Client: The target is the ascorbate-specific PTS system EIIA component from Bifidobacteriaceae. Its site mixes greasy side chains with charged ones and exposed backbone. How can a nanobody cover the nonpolar parts without leaving polar groups stripped of water and unpaired?

The target sequence: MADFKAFLPDSSFALDVSVEDWKDAIKQAGDRLVASGFTTDAYTDQMIETVEKMGPYIVIAPGLALAHSRPSDAVLGTGLSWVRLKTPVNFGNKANDPVSLVIGLAGRDEQEHLQVMSAIAGSLTNKEKTAKLAEAQTSEAIRAILEG

The starting nanobody: EVQLVESGGGLVQPGGSLRLSCAASGFFFLFDALYWVRQAPGKGLEWVATILVVNDMRYYVDSVKGRFTISRDNAKKSLYLQMNSLRAEDTAVYYCARASILLLEDVIRTGYADYRGQGTLVTVSS

Predicted starting complex, target first:
């Protein structure tokens, strides 16, 4: 888990963006995966369809969505996107809305998804780190907190 | 590798209740979904219920809604299915299972997950 720059390059970040709703928020996360070469636009459509079908289970903690879908031909590589929203949006998760951080997750199979999820799980469950992540102003600062 | 062992099956009359348990050999990963699936005599696997480890969201197949309750106890590394108002069509071998949350749609559609126990038989006499 030492190579966050490979999984989370500068192109994967969108900080303090404005969106109208949860679909736009997922589109931002998907666009950052595309920009980093991890997915095609079809994966973004898959992620939206998954939430429409299954409900907002991707809102995994207060304010945090882990946008993902099942592996498919739309996944080109393994990585993350990191979208911090200027104004939080509701996904429809009663316990955890509104969402201010959307992390996009791409992997070619379950093993790759597990690898990436394991790398960030400790940071996302640590209250001190999540507070620091919310205030970080650069991709370098965010990566340093995830690595630390 | 986490091993899963089901228990609590048995013979029960229609309208009765049973509580199934599933003991895991280790803690569940935060991003796992946990499942009860069943296989009735002469039929394929059918998904019954799911609970997400990360946020405890629960899903049920329509035929069991209001009658079955899925739950877990993380400290005991256990998954449970409380089955009330049992019907003859609930007769099946019940399996607990786990898979990555990424496979949630697939397991609900097919009832299949790679990591499941050996099953426990529930018979509801008609």
């Amino acid at each position: 888990m030492a190579d966050f720059k490979a999984f989370l390059p500068d192109s994967s970040f969108a900080l303090d963006v404005s969106v109208e709703d949860w679909k736009d928020a997922i589109k931002q996360a998907g666009d950052r995966l595309v920009a980093s070469g991890f997915t095609t636009d079809a994966y973004t459509d898959q992620m939206i369809e998954t939430v429409e079908k299954m409900g907002p289970y991707i809102v995994i903690a207060p304010g945090l969505a882990l946008a993902h879908s099942r592996p498919s031909d739309a996944v080109l590589g393994t990585g993350l996107s990191w979208v911090r929203l200027k104004t939080p949006v509701n996904f429809g998760n009663k316990a955890n809305d509104p969402v201010s951080l959307v992390i996009g997750l791409a992997g070619r199979d379950e093993q790759e998804h597990l690898q990436v999820m394991s790398a960030i799980a400790g940071s996302l469950t640590n209250k001190e780190k999540t507070a620091k992540l919310a205030e970080a102003q650069t991709s370098e600062a965010i990566r340093a907190i995830l690595e630390g | 590798e986490v091993q899963l062992v089901e228990s609590g099956g048995g013979l029960v009359q229609p309208g009765g209740s049973l509580r199934l348990s599933c003991a895991a050999s280790g803690f569940f990963f935060l991003f796992d979904a946990l499942y009860w699936v069943r296989q009735a005599p002469g039929k394929g696997l059918e998904w019954v219920a799911t609970i997400l480890v990360v946020n405890d969201m629960r899903y049920y197949v329509d035929s069991v809604k209001g009658r079955f309750t899925i739950s877990r106890d993380n400290a005991k590394k256990s998954l449970y299915l409380q089955m009330n108002s049992l019907r003859a069509e609930d007769t099946a071998v019940y399996y607990c299972a786990r898979a990555s949350i990424l496979l949630l749609e697939d397991v609900i559609r097919t009832g299949y997950a790679d990591y499941r126990g050996q099953g426990t038989l529930v018979t509801v006499s008609s």

Consultant: We can compare each mutant with the incumbent, the best design so far. All structures and binding outcomes here are computed predictions, not measurements. Numbering runs sequentially along each chain, without an antibody scheme, and substitutions are always in the binder.

Client: Binder L102, in CDR3, touches target H68, L105, H113 and M117. Would L102F be an upgrade for binding?

Consultant: Yes, a predicted upgrade, and it becomes the incumbent. The ring trades target M117 for L114 and keeps the other partners. Binder S100 gains a hydrogen bond to target E110, while binder F31 loses target A121. A broader, aromatic side chain probably fills this spot better.

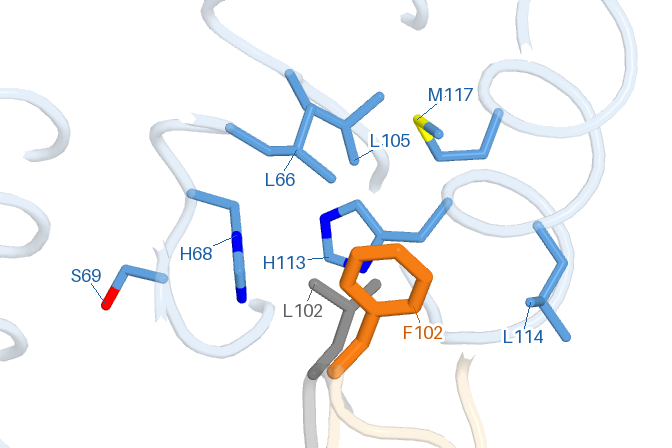
L102F, with the old side chain gray, the new one orange, and target residues including H68, H113 and L114 blue. Throughout, dashed lines are the polar contacts of just the one model drawn; the text follows the consensus of the predictions, so the two can differ.

Client: L30, in CDR1, has no steady partner. Does L30I weaken the interaction?

Consultant: No, the modelled interaction is essentially unaffected, so the incumbent stays. Isoleucine only grazes target T125, suggesting a peripheral position where either shape serves.

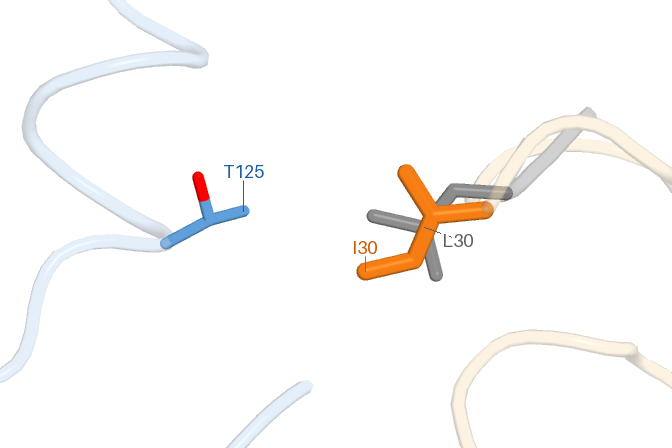
L30I beside target T125.

Client: V54 in CDR2 rests on target I60. E105 in CDR3 lies against target T50 and M54, hydrogen-bonding to T50 and pairing with target R70. In which direction does V54L/E105L push binding?

Consultant: Sharply downward, by prediction. Both leucines keep the packing, but the hydrogen bond and salt bridge vanish, and binder M57 leaves target P56. Losing the carboxylate is a plausible cause, though V54L may contribute.

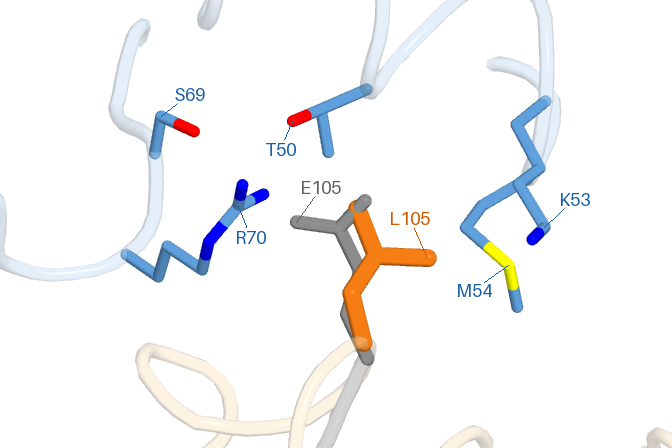
E105L near target T50, M54 and R70.

Client: F31 in CDR1 contacts target I60 and M117. Suppose someone swaps in F31I/E105D, also shortening the acid paired with target R70. Is that an upgrade?

Consultant: No, a predicted downgrade. Isoleucine merely brushes target L114. Aspartate forms salt bridges with target K53 and R70 but gives up T50 and M54. Both replacements may lack reach, and their effects can't be separated.

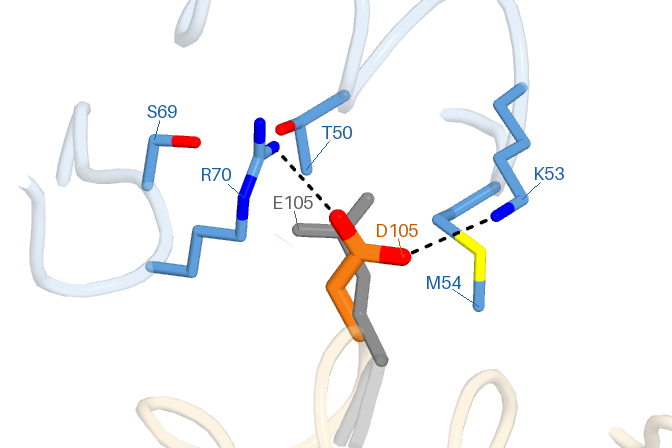
E105D with target T50, K53, M54 and R70.

Client: N55 in CDR2 hydrogen-bonds to the backbone of target Y57 and V59, and S100 in CDR3 to target E110. Does N55Y/S100R weaken the interaction?

Consultant: Yes, it is predicted to weaken it greatly, and no reliable bound arrangement emerges. Bulky residues may disrupt these close polar contacts, but either substitution could be responsible.

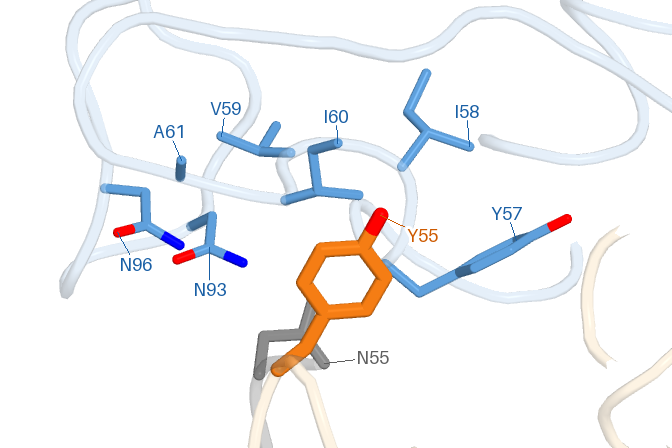
N55Y, overlaid on the incumbent's pose, near target Y57, V59 and I60.

Client: L52 in CDR2 leans on target Y57, whose backbone binder N55 holds. Which way does L52E/N55T push binding?

Consultant: Far downward in the prediction, with the nanobody's placement left uncertain. Glutamate puts charge at a nonpolar contact, and threonine lacks asparagine's amide, so both are suspects.

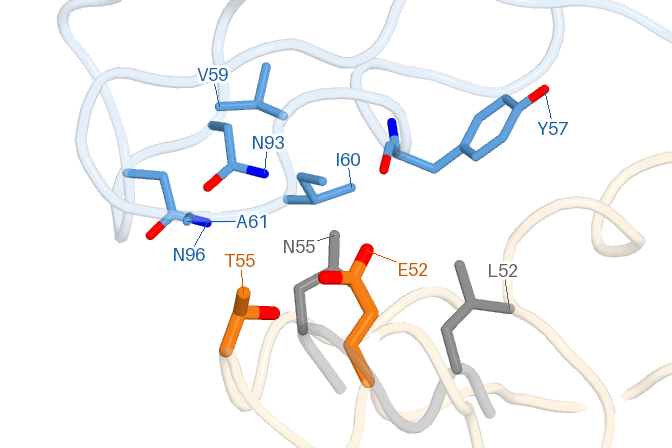
L52E/N55T with target Y57, V59 and I60.

Client: M57 in CDR2 covers target P56 and Y57, and binder V54 meets target I60. Would V54L/M57G be an upgrade?

Consultant: No, a large predicted downgrade, without a trustworthy pose. Glycine removes a packing side chain and may loosen the loop. However, V54L also appears in another poor mutant, so it can't be cleared.

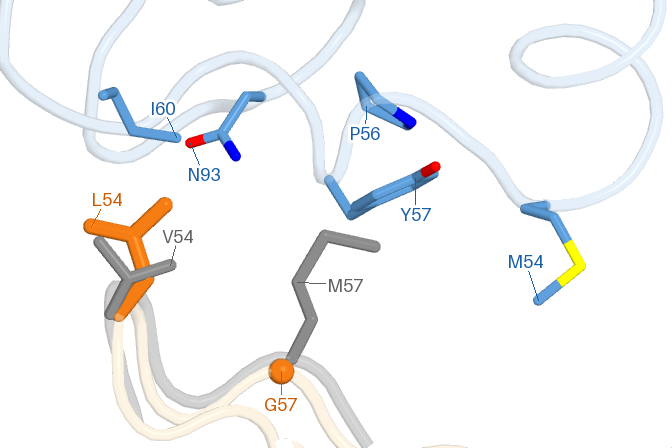
V54L/M57G, overlaid on the incumbent's pose, near target P56, Y57 and I60.

Client: Does F31E alone, replacing the ring on target I60 and M117, weaken the interaction?

Consultant: Yes, the computed interaction is much weaker. Glutamate abandons those partners and lies against target L114. This nonpolar patch probably offers little compensation for taking a carboxylate out of water.

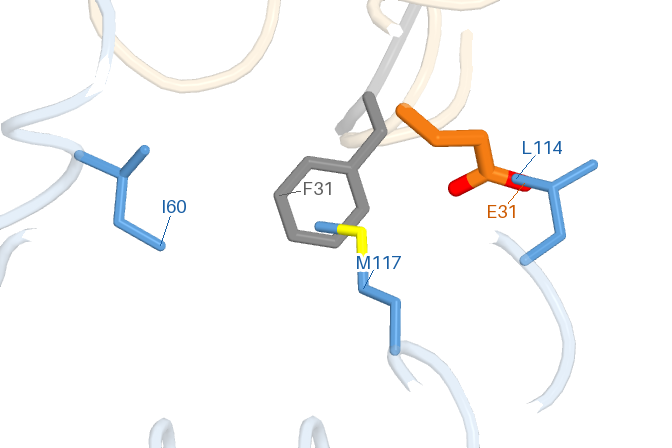
F31E among target I60, L114 and M117.

Client: In CDR3, L103 touches target E110, and L104 touches target M54 and Y57. Where does L103N/L104Y push binding?

Consultant: Steeply downward, as modelled. Asparagine hardly reaches target E110, and tyrosine keeps only target Y57. Binder D106 gains a salt bridge to target R70, but binder F31 and V54 lose target I60, and binder N55 loses its bond to target Y57. The pair seems to disturb the seating of the other loops.

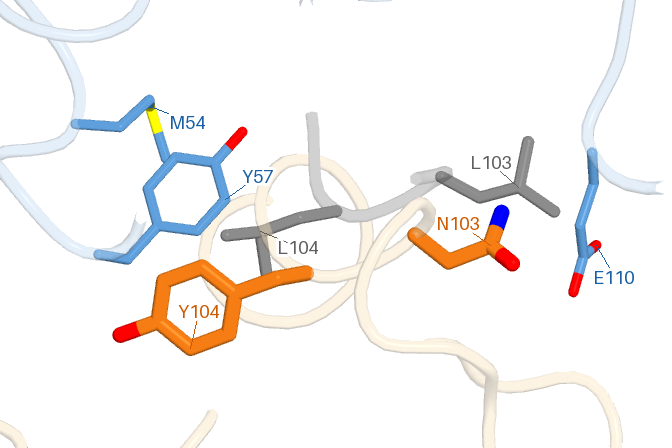
L103N/L104Y with target M54, Y57 and E110.

Client: I101 in CDR3 sits against target Y57. Suppose someone swaps in I101M. An upgrade?

Consultant: Yes, predicted binding improves, and I101M joins L102F in the incumbent. Methionine still meets target Y57, while binder F31 loses target I60 and binder S100 loses a hydrogen bond to target E110. An unbranched chain may settle more easily, but the contacts don't explain the gain.

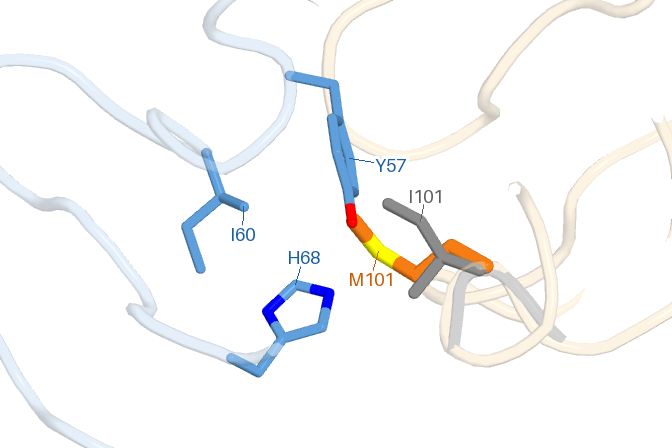
I101M near target Y57, I60 and H68.

Client: Binder E105 still engages target T50, M54 and R70. Does E105S weaken the interaction?

Consultant: Yes, it weakens the predicted interaction. Serine just skims target R70, with the salt bridge, hydrogen bond and packing gone. This isolates the position and suggests that glutamate's length, charge or both are useful.

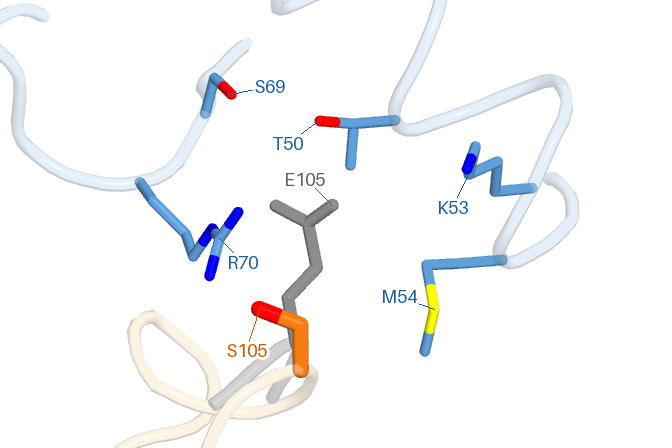
E105S near target T50, M54 and R70.

Client: In CDR3, S100 now rests against target E110, and D106 has no stable contact. In which direction does S100P/D106L push binding?

Consultant: Upward, by prediction, and both substitutions enter the incumbent. Proline meets target L114, while the leucine has no steady partner. Binder F29 picks up target S118, and binder F31 regains target I60 and A121. In exchange, binder F102 leaves target H68 and L105, and binder E105 loses its bond to target T50. Proline may stiffen the loop helpfully, but the credit belongs to the pair.

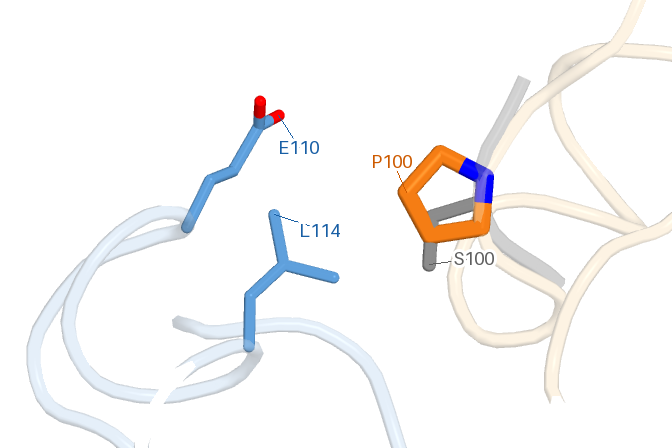
S100P beside target E110 and L114.

Client: Binder F102 now touches target R70, P71, E110, H113, L114 and M117. Would going back with F102L be an upgrade?

Consultant: No, a large computed downgrade. Leucine retains only target R70 and H113, and binder L103 loses target E110. As in the earlier comparison, the ring appears to span a surface that leucine can't.

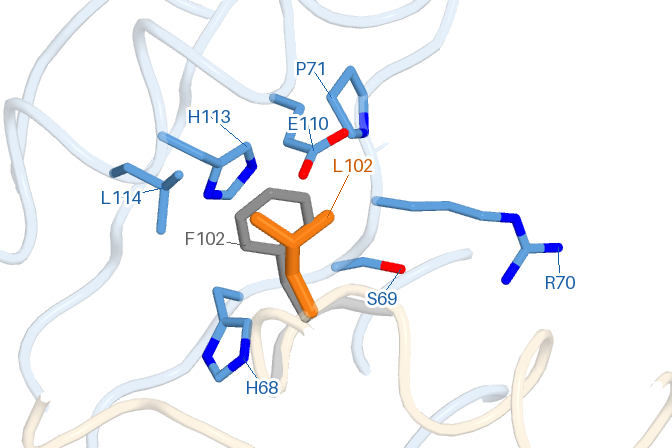
F102L with target R70, P71, E110, H113 and L114.

Client: F102P/L103V replaces that same ring and its neighbour on target E110. Does it weaken the interaction?

Consultant: Yes, severely, according to the prediction. Proline contacts target H68, H113 and M117, valine finds no lasting partner, and binder M101 loses target H68 and M117. Removing the ring probably hurts again, though valine's share is unknown.

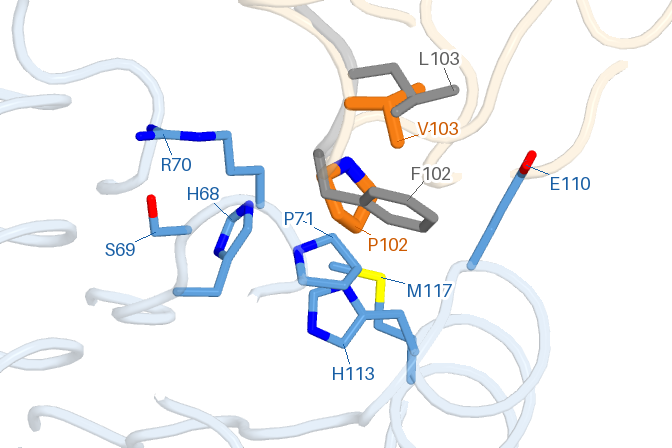
F102P/L103V near target H68, E110, H113 and M117.

Client: Y59 in CDR2 lies against target M54 and hydrogen-bonds to its backbone. Which way does Y59L push binding?

Consultant: Downward, in the model. Leucine scarcely reaches target M54, although binder N55 gains contact with target I60. Tyrosine likely suits this position because its ring carries a hydroxyl out to the backbone.

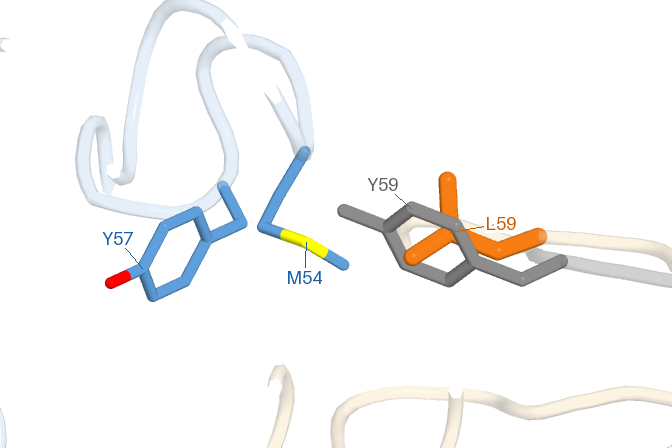
Y59L beside target M54 and Y57.

Client: Binder N55 holds the backbone of target Y57 and V59, while binder E105 now pairs with target K53 and touches M54. Would N55V/E105K be an upgrade?

Consultant: No, a large predicted downgrade, with no dependable pose. Valine's side chain can't hydrogen-bond, and lysine would bring positive charge toward target K53 and R70. Either could undermine the fit.

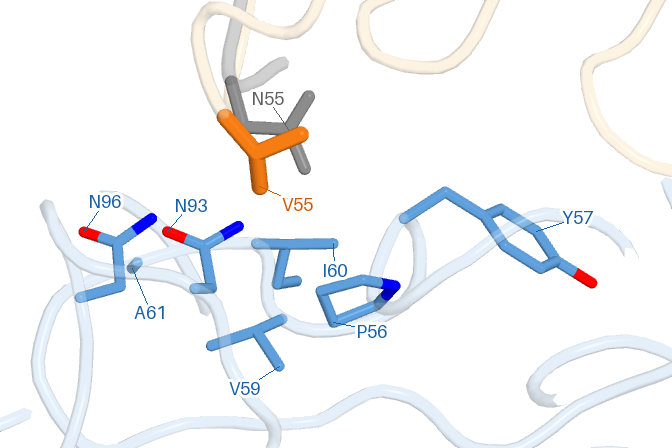
N55V, overlaid on the incumbent's pose, near target Y57, V59 and I60.

Client: Neither R58 in CDR2 nor Y112 in CDR3 consistently touches the target. Does R58I/Y112R weaken the interaction?

Consultant: No, the predicted interaction tightens, making this mutant the incumbent. The new arginine forms a salt bridge with target E110, and binder F29 adds target L114. The isoleucine makes no steady contact. Charge pairing is the likeliest explanation, but an indirect effect of R58I remains possible.

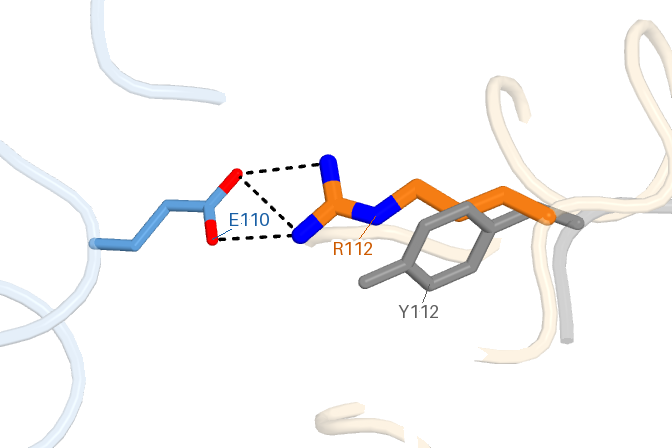
Y112R beside target E110.

Client: Binder L52 still leans on target Y57. In which direction does L52F push binding?

Consultant: Downward, as computed. Phenylalanine keeps target Y57, and binder F29 and Y59 gain contacts, but binder L103 and L106 slip off target R70, and binder E105 off target M54. The larger ring may shift the nanobody at CDR3's expense.

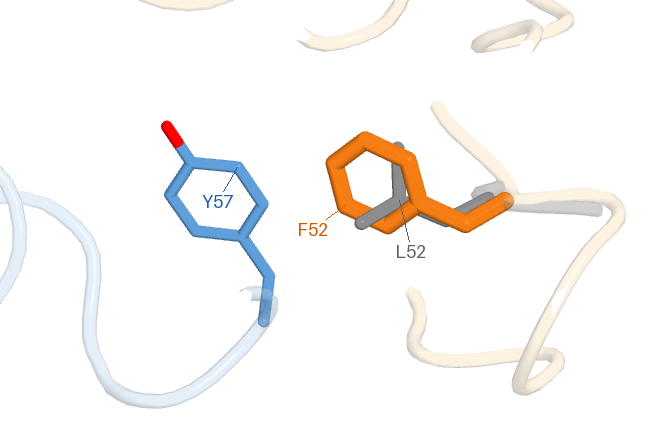
L52F beside target Y57.

Client: Which design ranks best overall?

Consultant: The one carrying R58I/S100P/I101M/L102F/D106L/Y112R. Its predicted binding is far better than the starting design's, and its interface is modelled with confidence.

Its sequence: EVQLVESGGGLVQPGGSLRLSCAASGFFFLFDALYWVRQAPGKGLEWVATILVVNDMIYYVDSVKGRFTISRDNAKKSLYLQMNSLRAEDTAVYYCARAPMFLLELVIRTGRADYRGQGTLVTVSS

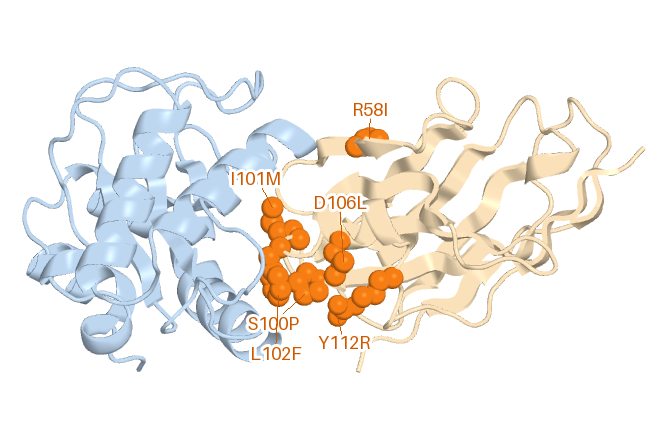
The whole final complex, with the target pale blue, the binder pale orange and side chains that differ from the start as orange spheres.

Client: So what does this target want from a binder?

Consultant: The predictions favor a fitted nonpolar surface supported by specific polar partners. The clearest aromatic preferences are binder F102, against target P71, H113, L114 and M117, and binder F31, against target I60, L66, M117 and A121. Around target Y57 they favor binder M101 over isoleucine and L52 over phenylalanine, with binder M57 and L104 completing the cover.

For exposed target backbone, they favor binder Y59 and probably the N55 amide, though the latter is only changed alongside other residues. For the charges, they favor binder E105 facing target K53 and R70, and binder R112 facing target E110. R112 earns its support together with binder I58, as binder P100 does with L106.

They argue against an acid at binder position 31, leucine at 102, extra bulk at 52, and giving up the hydrogen-bonding groups at 55 and 59 or the long acidic side chain at 105.